# Reading a minibinder interface on a YdhG-like protein, one replacement at a time

The starting design was an 87-residue minibinder that rested mainly through its first and fourth helices on its target, a YdhG-like domain-containing protein from Micrococcales. All structures and binding outcomes here were computed, with no experimental measurement behind them.

Target sequence, possibly a single domain of the protein: MPEQGGQLHDLLRAWARGICALEAATELLIRAGLAGPTHPWVCRAPEPAGGRGVAWIDFAAVSAYVGPMSPPERRVLLFAASLSDVDAAPAVRLGDLTRVGPRRMELLIAALRHAGGQRDAWQERARAGG

Starting binder sequence: MEEKLKEILKEQLEVFRKRGMNPEMIDEMYKLIDEDKAKDLAELFVKFAKENIKNEKDRQAAIFFYNTFLSYFEKFGLSDELEKLLR

Near the binder's N terminus, Glu2 lay against target Ala45 and Pro46. On helix 1, Lys4 and Ile8 leaned on target Trp56, Glu11 sat near target Asp58, and Lys18 formed a salt bridge with target Asp87.

On helix 4, Lys57 paired with target Asp85, Gln60 and Ile63 met target Ile19, and Phe64 rested on target Trp15 and Leu22. Binder Asn67 hydrogen-bonded to the backbone of target Trp15 and Arg17, Thr68 to target Trp15, and Ser71 to target Glu47, while Tyr72 lay against target Pro48.

Each mutant was built on the best design so far, the incumbent, and compared with it.

## 1. Lys4Val

The predicted verdict on Lys4Val was reduced binding. Lysine had lain against target Trp56, and the mutant could not be placed reliably. A short, branched valine may lack the reach to cover the indole ring as lysine's long chain can. Lys4 stayed.

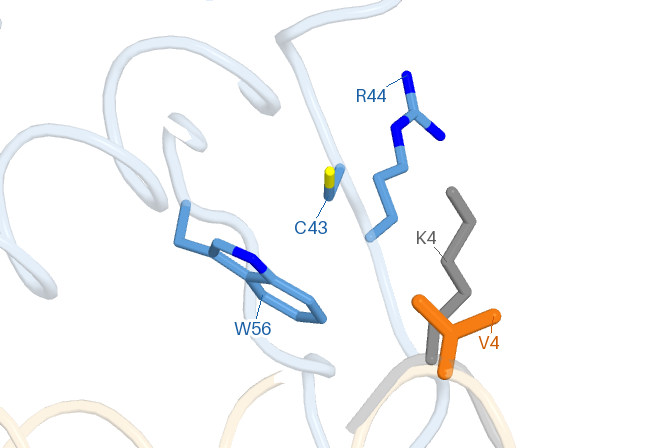
Lys4Val laid onto the earlier pose, with the old side chain in gray, the new one in orange, and target Cys43, Arg44 and Trp56 in blue. Each close-up shows one of several predicted models, with close polar atoms joined by dashes; the text goes by what most predictions agree on, which may be fewer bonds.

## 2. Lys4Arg

Binding after Lys4Arg was predicted to be worse than the incumbent's. Arginine preserved charge and reach, yet it too gave no dependable pose. Taken with valine, this suggested that the site beside target Trp56 suited lysine's slender shape, and that positive charge alone was insufficient.

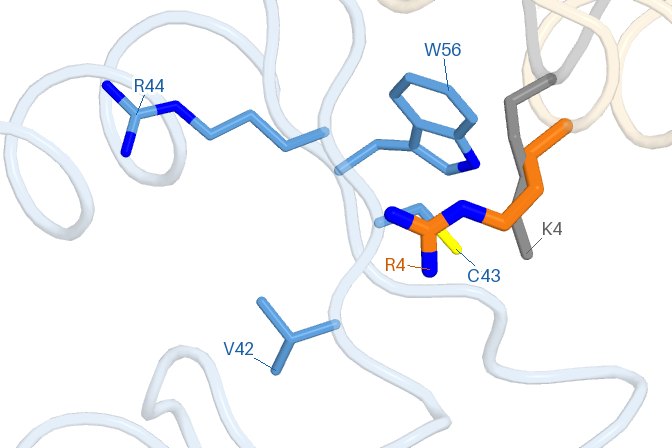
Lys4Arg beside target Val42, Cys43, Arg44 and Trp56.

## 3. Asn67His

With Asn67His, modelled binding deteriorated. The asparagine on helix 4 had hydrogen-bonded to the backbone of target Trp15 and Arg17, whereas the mutant's placement was uncertain. Backbone partners demand precise geometry, which a histidine ring probably could not reproduce, and Asn67 was kept.

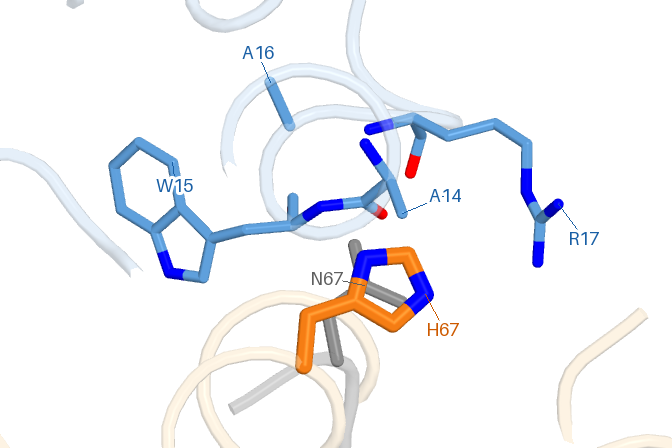
Asn67His near target Ala14, Trp15, Ala16 and Arg17.

## 4. Tyr72Ile

The computed verdict on Tyr72Ile was weaker binding. The tyrosine on helix 4 had rested on target Pro48, and no trustworthy arrangement emerged with isoleucine. Aromatic faces often stack well on proline, which may be why tyrosine held its place.

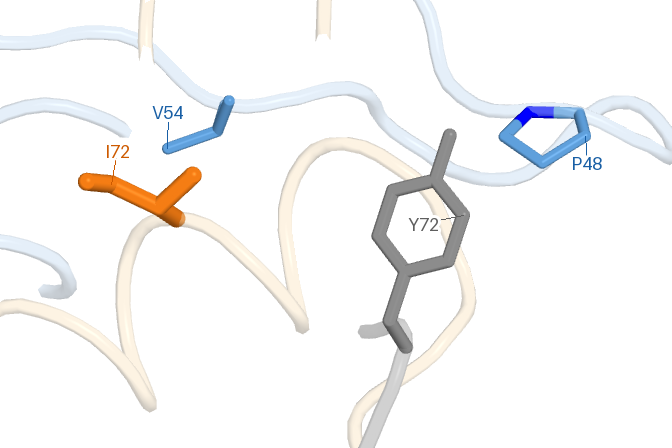
Tyr72Ile laid onto the earlier pose, with target Pro48 and Val54.

## 5. Glu11Lys

Predicted binding after Glu11Lys was better than the incumbent's. Glutamate had put a negative charge on helix 1 close to target Asp58, itself negative. The lysine only grazed that aspartate in this model, so the gain plausibly came more from relieving repulsion than from forming a close pair. Glu11Lys was carried forward.

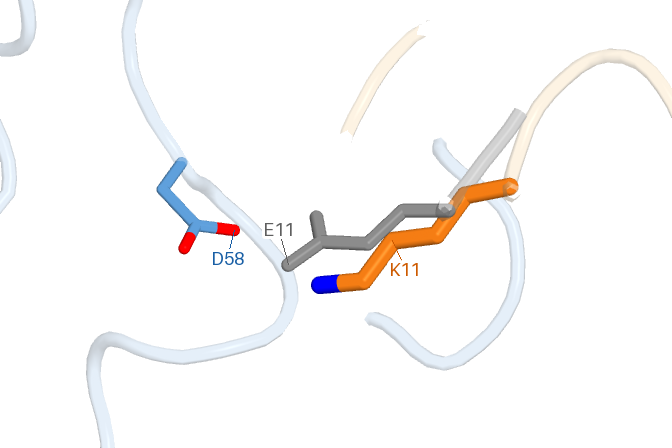
Glu11Lys and target Asp58.

## 6. Leu5Tyr

Leu5Tyr lowered predicted binding relative to the new incumbent. The leucine on helix 1 had only brushed target Ala45, Val54 and Trp56, and the tyrosine mutant found no convincing pose. Such light contact need not mean there is room for a large ring with a polar tip. Leucine remained.

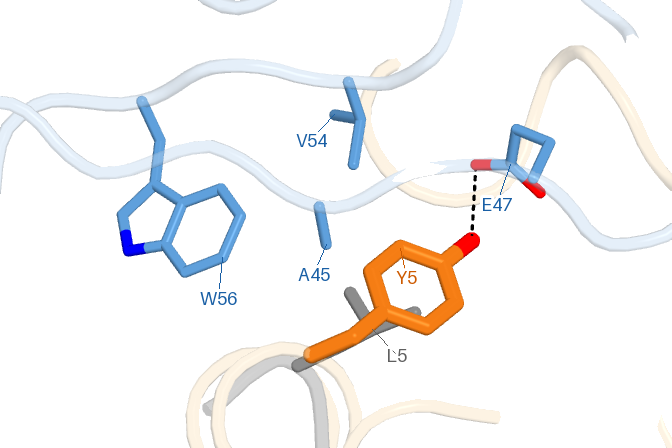
Leu5Tyr among target Ala45, Glu47, Val54 and Trp56.

## 7. Asn67Arg

For Asn67Arg, the predicted verdict was greatly reduced binding. As with histidine, the complex could not be modelled with confidence once the amide facing target Trp15 and Arg17 was gone. Both results suggested a close-fitting backbone site with little tolerance for larger side chains, and the incumbent stood.

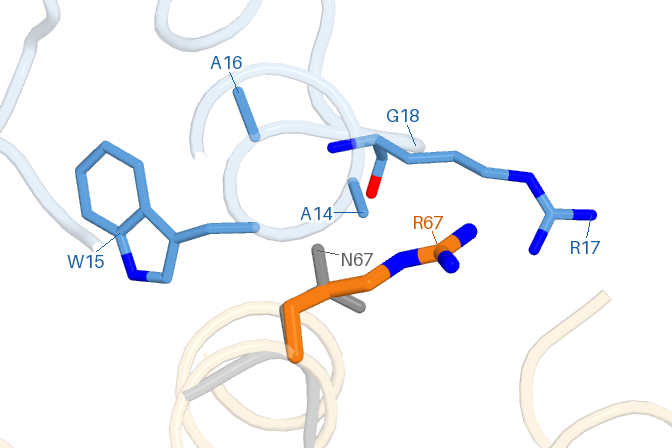
Asn67Arg laid onto the earlier pose, with target residues Ala14 through Gly18.

## 8. Lys57Ala

Binding after Lys57Ala was computed to fall below the incumbent's. The salt bridge from helix 4 to target Asp85 vanished, and alanine made no lasting contact. Elsewhere, binder Phe64 gained contact with target Ile19 and binder Lys75 with target Pro48, while binder Val15 lost its contact with target Asp87. The new packing apparently did not repay these losses, so Lys57 stayed.

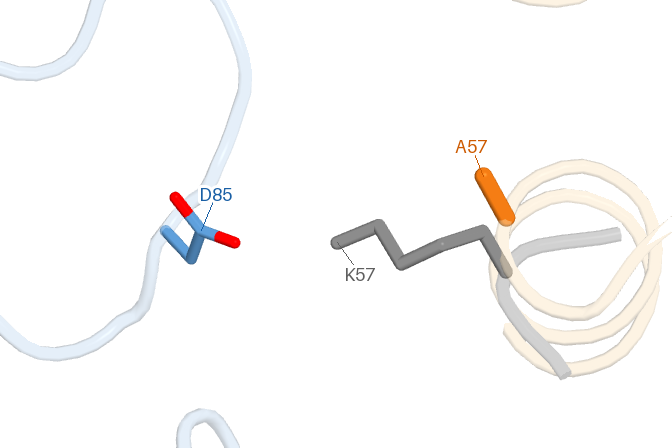
Lys57Ala and target Asp85.

## 9. Arg87Leu

With Arg87Leu, predicted binding declined. The binder's last residue had lain against target Arg17 and hydrogen-bonded to its backbone, despite their like charges. Leucine touched target Gly18 instead. The lost bond and packing seemingly mattered more than the repulsion removed, and arginine was retained.

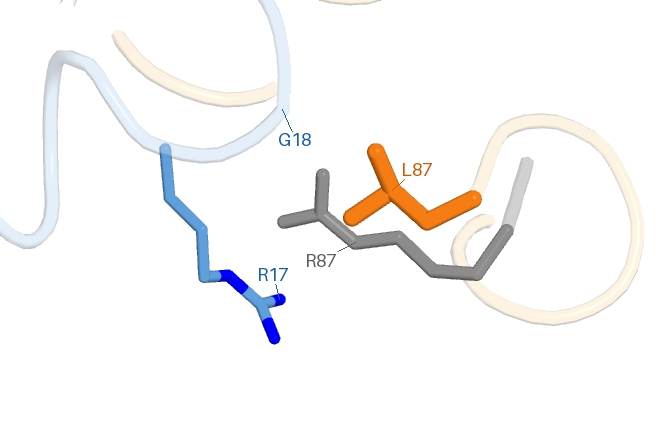
Arg87Leu beside target Arg17 and Gly18.

## 10. Lys75Ala

The verdict on Lys75Ala was a drop in predicted binding. In the incumbent, this helix 4 lysine lay against target Ala49, which the alanine scarcely reached. Lysine's hydrocarbon stem probably supplied useful packing even without a charged partner. The replacement was dropped.

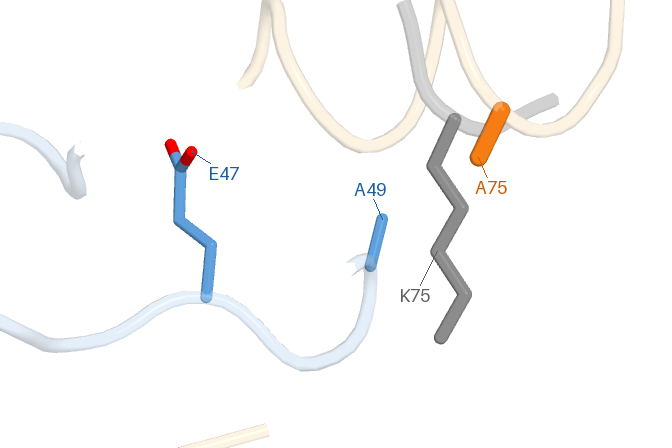
Lys75Ala near target Glu47 and Ala49.

## 11. Ile8Phe

Modelled binding after Ile8Phe surpassed the incumbent's. Isoleucine had met target Trp56, and phenylalanine kept that contact while extending from helix 1 to target Trp15 and Asp58. The broader ring likely filled the space by the tryptophans more completely. Ile8Phe joined Glu11Lys in the incumbent.

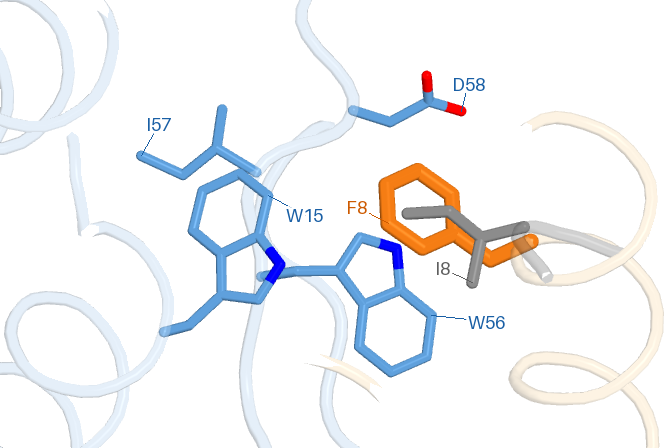
Ile8Phe among target Trp15, Trp56, Ile57 and Asp58.

## 12. Phe8Tyr

With Phe8Tyr, predicted binding deteriorated sharply. Tyrosine still touched target Trp56 and Asp58 but lost Trp15, and a new salt bridge between binder Glu74 and target Arg52 did not make up the difference. The added hydroxyl may have displaced the ring or been costly to bury among nonpolar groups. Phe8 stayed.

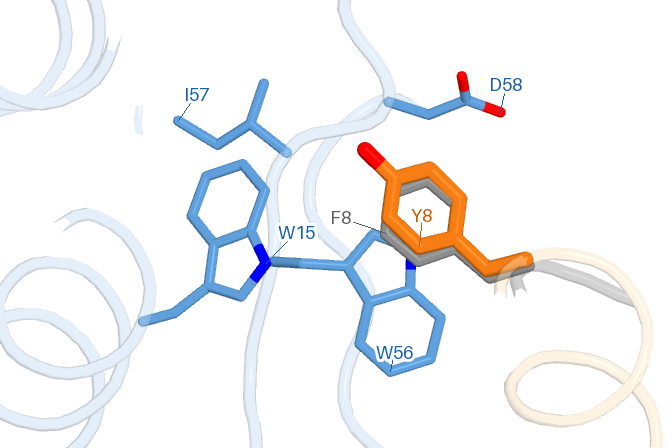
Phe8Tyr among target Trp15, Trp56, Ile57 and Asp58.

## 13. Lys18Asn

The modelled verdict on Lys18Asn was reduced binding. Lysine had reached from helix 1 to form a salt bridge with target Asp87, whereas the shorter, neutral asparagine had no consistent partner. Losing that attraction was the likely cost, and the incumbent kept Lys18.

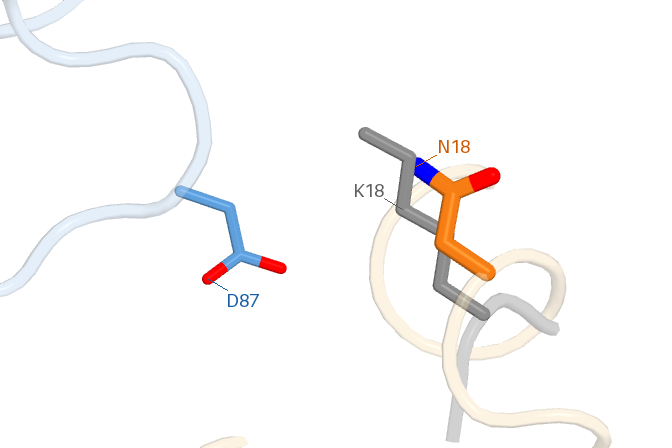
Lys18Asn and target Asp87.

## 14. Glu2Asp

Binding after Glu2Asp was predicted to exceed the incumbent's. In the binder's N-terminal loop, both acids lay against target Ala45 and Pro46, so the contacts did not explain why the shorter one fared better. Glu2Asp was carried forward alongside Ile8Phe and Glu11Lys.

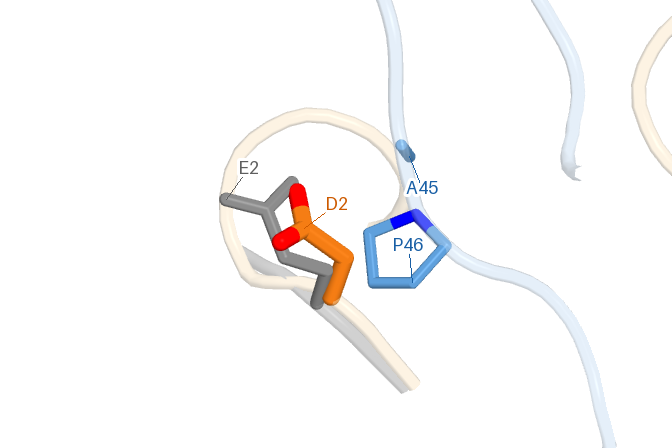
Glu2Asp beside target Ala45 and Pro46.

## 15. Phe64Ile

Phe64Ile improved computed binding over the incumbent. Phenylalanine had touched target Trp15, Leu22 and Val86, of which isoleucine kept only Leu22. Farther along helix 4, however, Thr68 gained packing against target Trp56 and Ser71 against target Pro48, while binder Lys18 lost its salt bridge to target Asp87. The smaller side chain may have let the helix settle more favorably as a whole. This mutant became the incumbent.

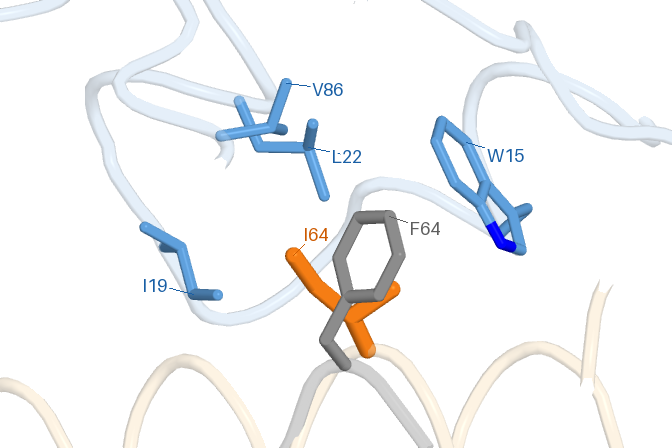
Phe64Ile among target Trp15, Ile19, Leu22 and Val86.

## 16. Val15Leu

The predicted verdict on Val15Leu was essentially unchanged binding. Either side chain on helix 1 rested against target Asp87, and leucine's extra carbon found no new partner. With no clear advantage to the replacement, valine remained.

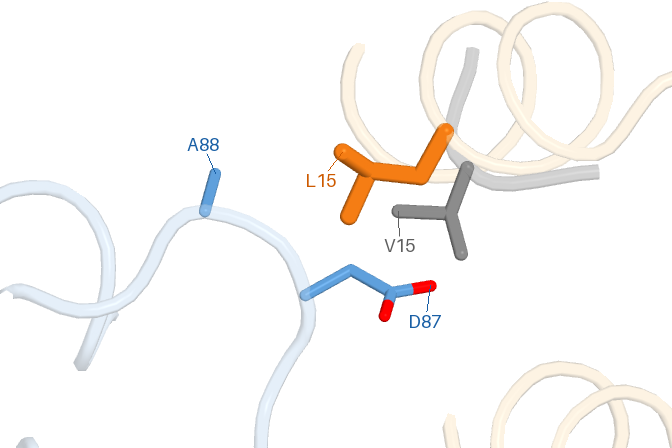
Val15Leu near target Asp87 and Ala88.

## 17. Gln60Glu

Expected binding after Gln60Glu was about on par with the incumbent's. Glutamate preserved the helix 4 contact with target Ile19 but brought a negative charge near target Asp85. Meanwhile, binder Ile64 gained contact with target Ile19, and binder Thr68 lost its packing against target Trp56. These changes may have roughly cancelled, and Gln60 was kept.

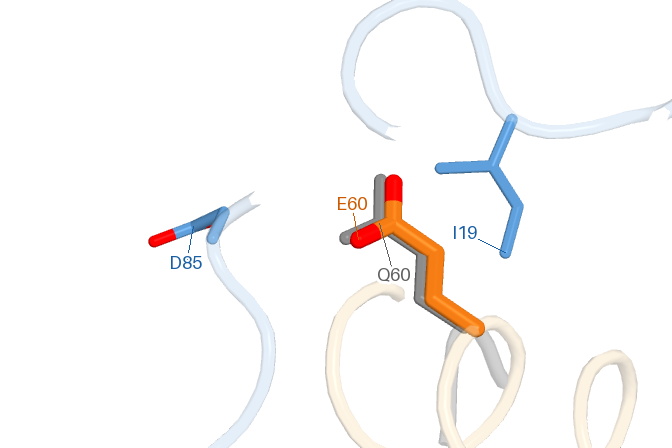
Gln60Glu with target Ile19 and Asp85.

## The resulting design and what the target favored

The best design overall carried Glu2Asp, Ile8Phe, Glu11Lys and Phe64Ile. Its predicted binding was far better than the starting design's, and its interface was modelled with confidence. In that model, binder Lys11 formed a salt bridge with target Asp58, and binder Leu5 lay against target Trp56.

Final binder sequence: MDEKLKEFLKKQLEVFRKRGMNPEMIDEMYKLIDEDKAKDLAELFVKFAKENIKNEKDRQAAIIFYNTFLSYFEKFGLSDELEKLLR

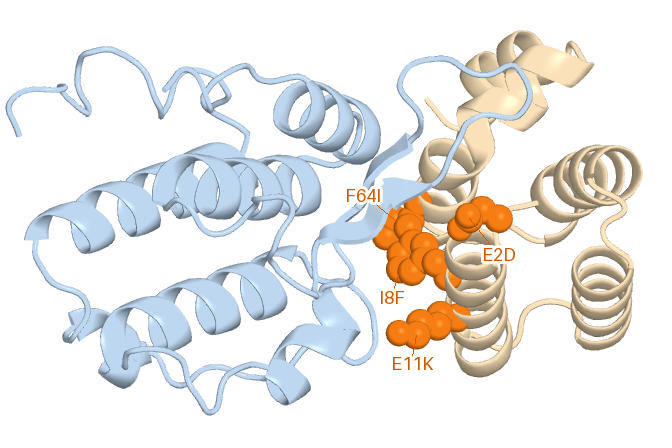
The whole final complex, with the target in pale blue, the binder in pale orange, and side chains that differ from the start as orange spheres.

The predictions favored a binder that covered target Trp15 and Trp56 with closely fitted side chains. On helix 1, that meant phenylalanine at position 8, supported by lysine at 4 and leucine at 5. On helix 4, it meant asparagine at 67 to bond with the target backbone, tyrosine at 72 against target Pro48, and a long side chain such as lysine at 75. At binder position 64, isoleucine against target Leu22 was preferred to a larger ring. Binder Ile63, Thr68 and Ser71 also sat in the interface, but were never varied.

Around this core, the predictions favored lysines facing the target's acidic loops: binder position 11 toward Asp58, and 57 toward Asp85. Binder Lys18 and Arg87 also outperformed their replacements, although neither was among the final contacts. Aspartate was preferred at binder position 2 for no evident structural reason, while positions 15 and 60 tolerated the similar side chains tried.

The choices most strongly disfavored in the binder were tyrosine at 8 and arginine at 67. The predictions also argued against histidine at 67, valine or arginine at 4, tyrosine at 5, isoleucine at 72, glutamate at 11, and short neutral residues in place of the contacting lysines.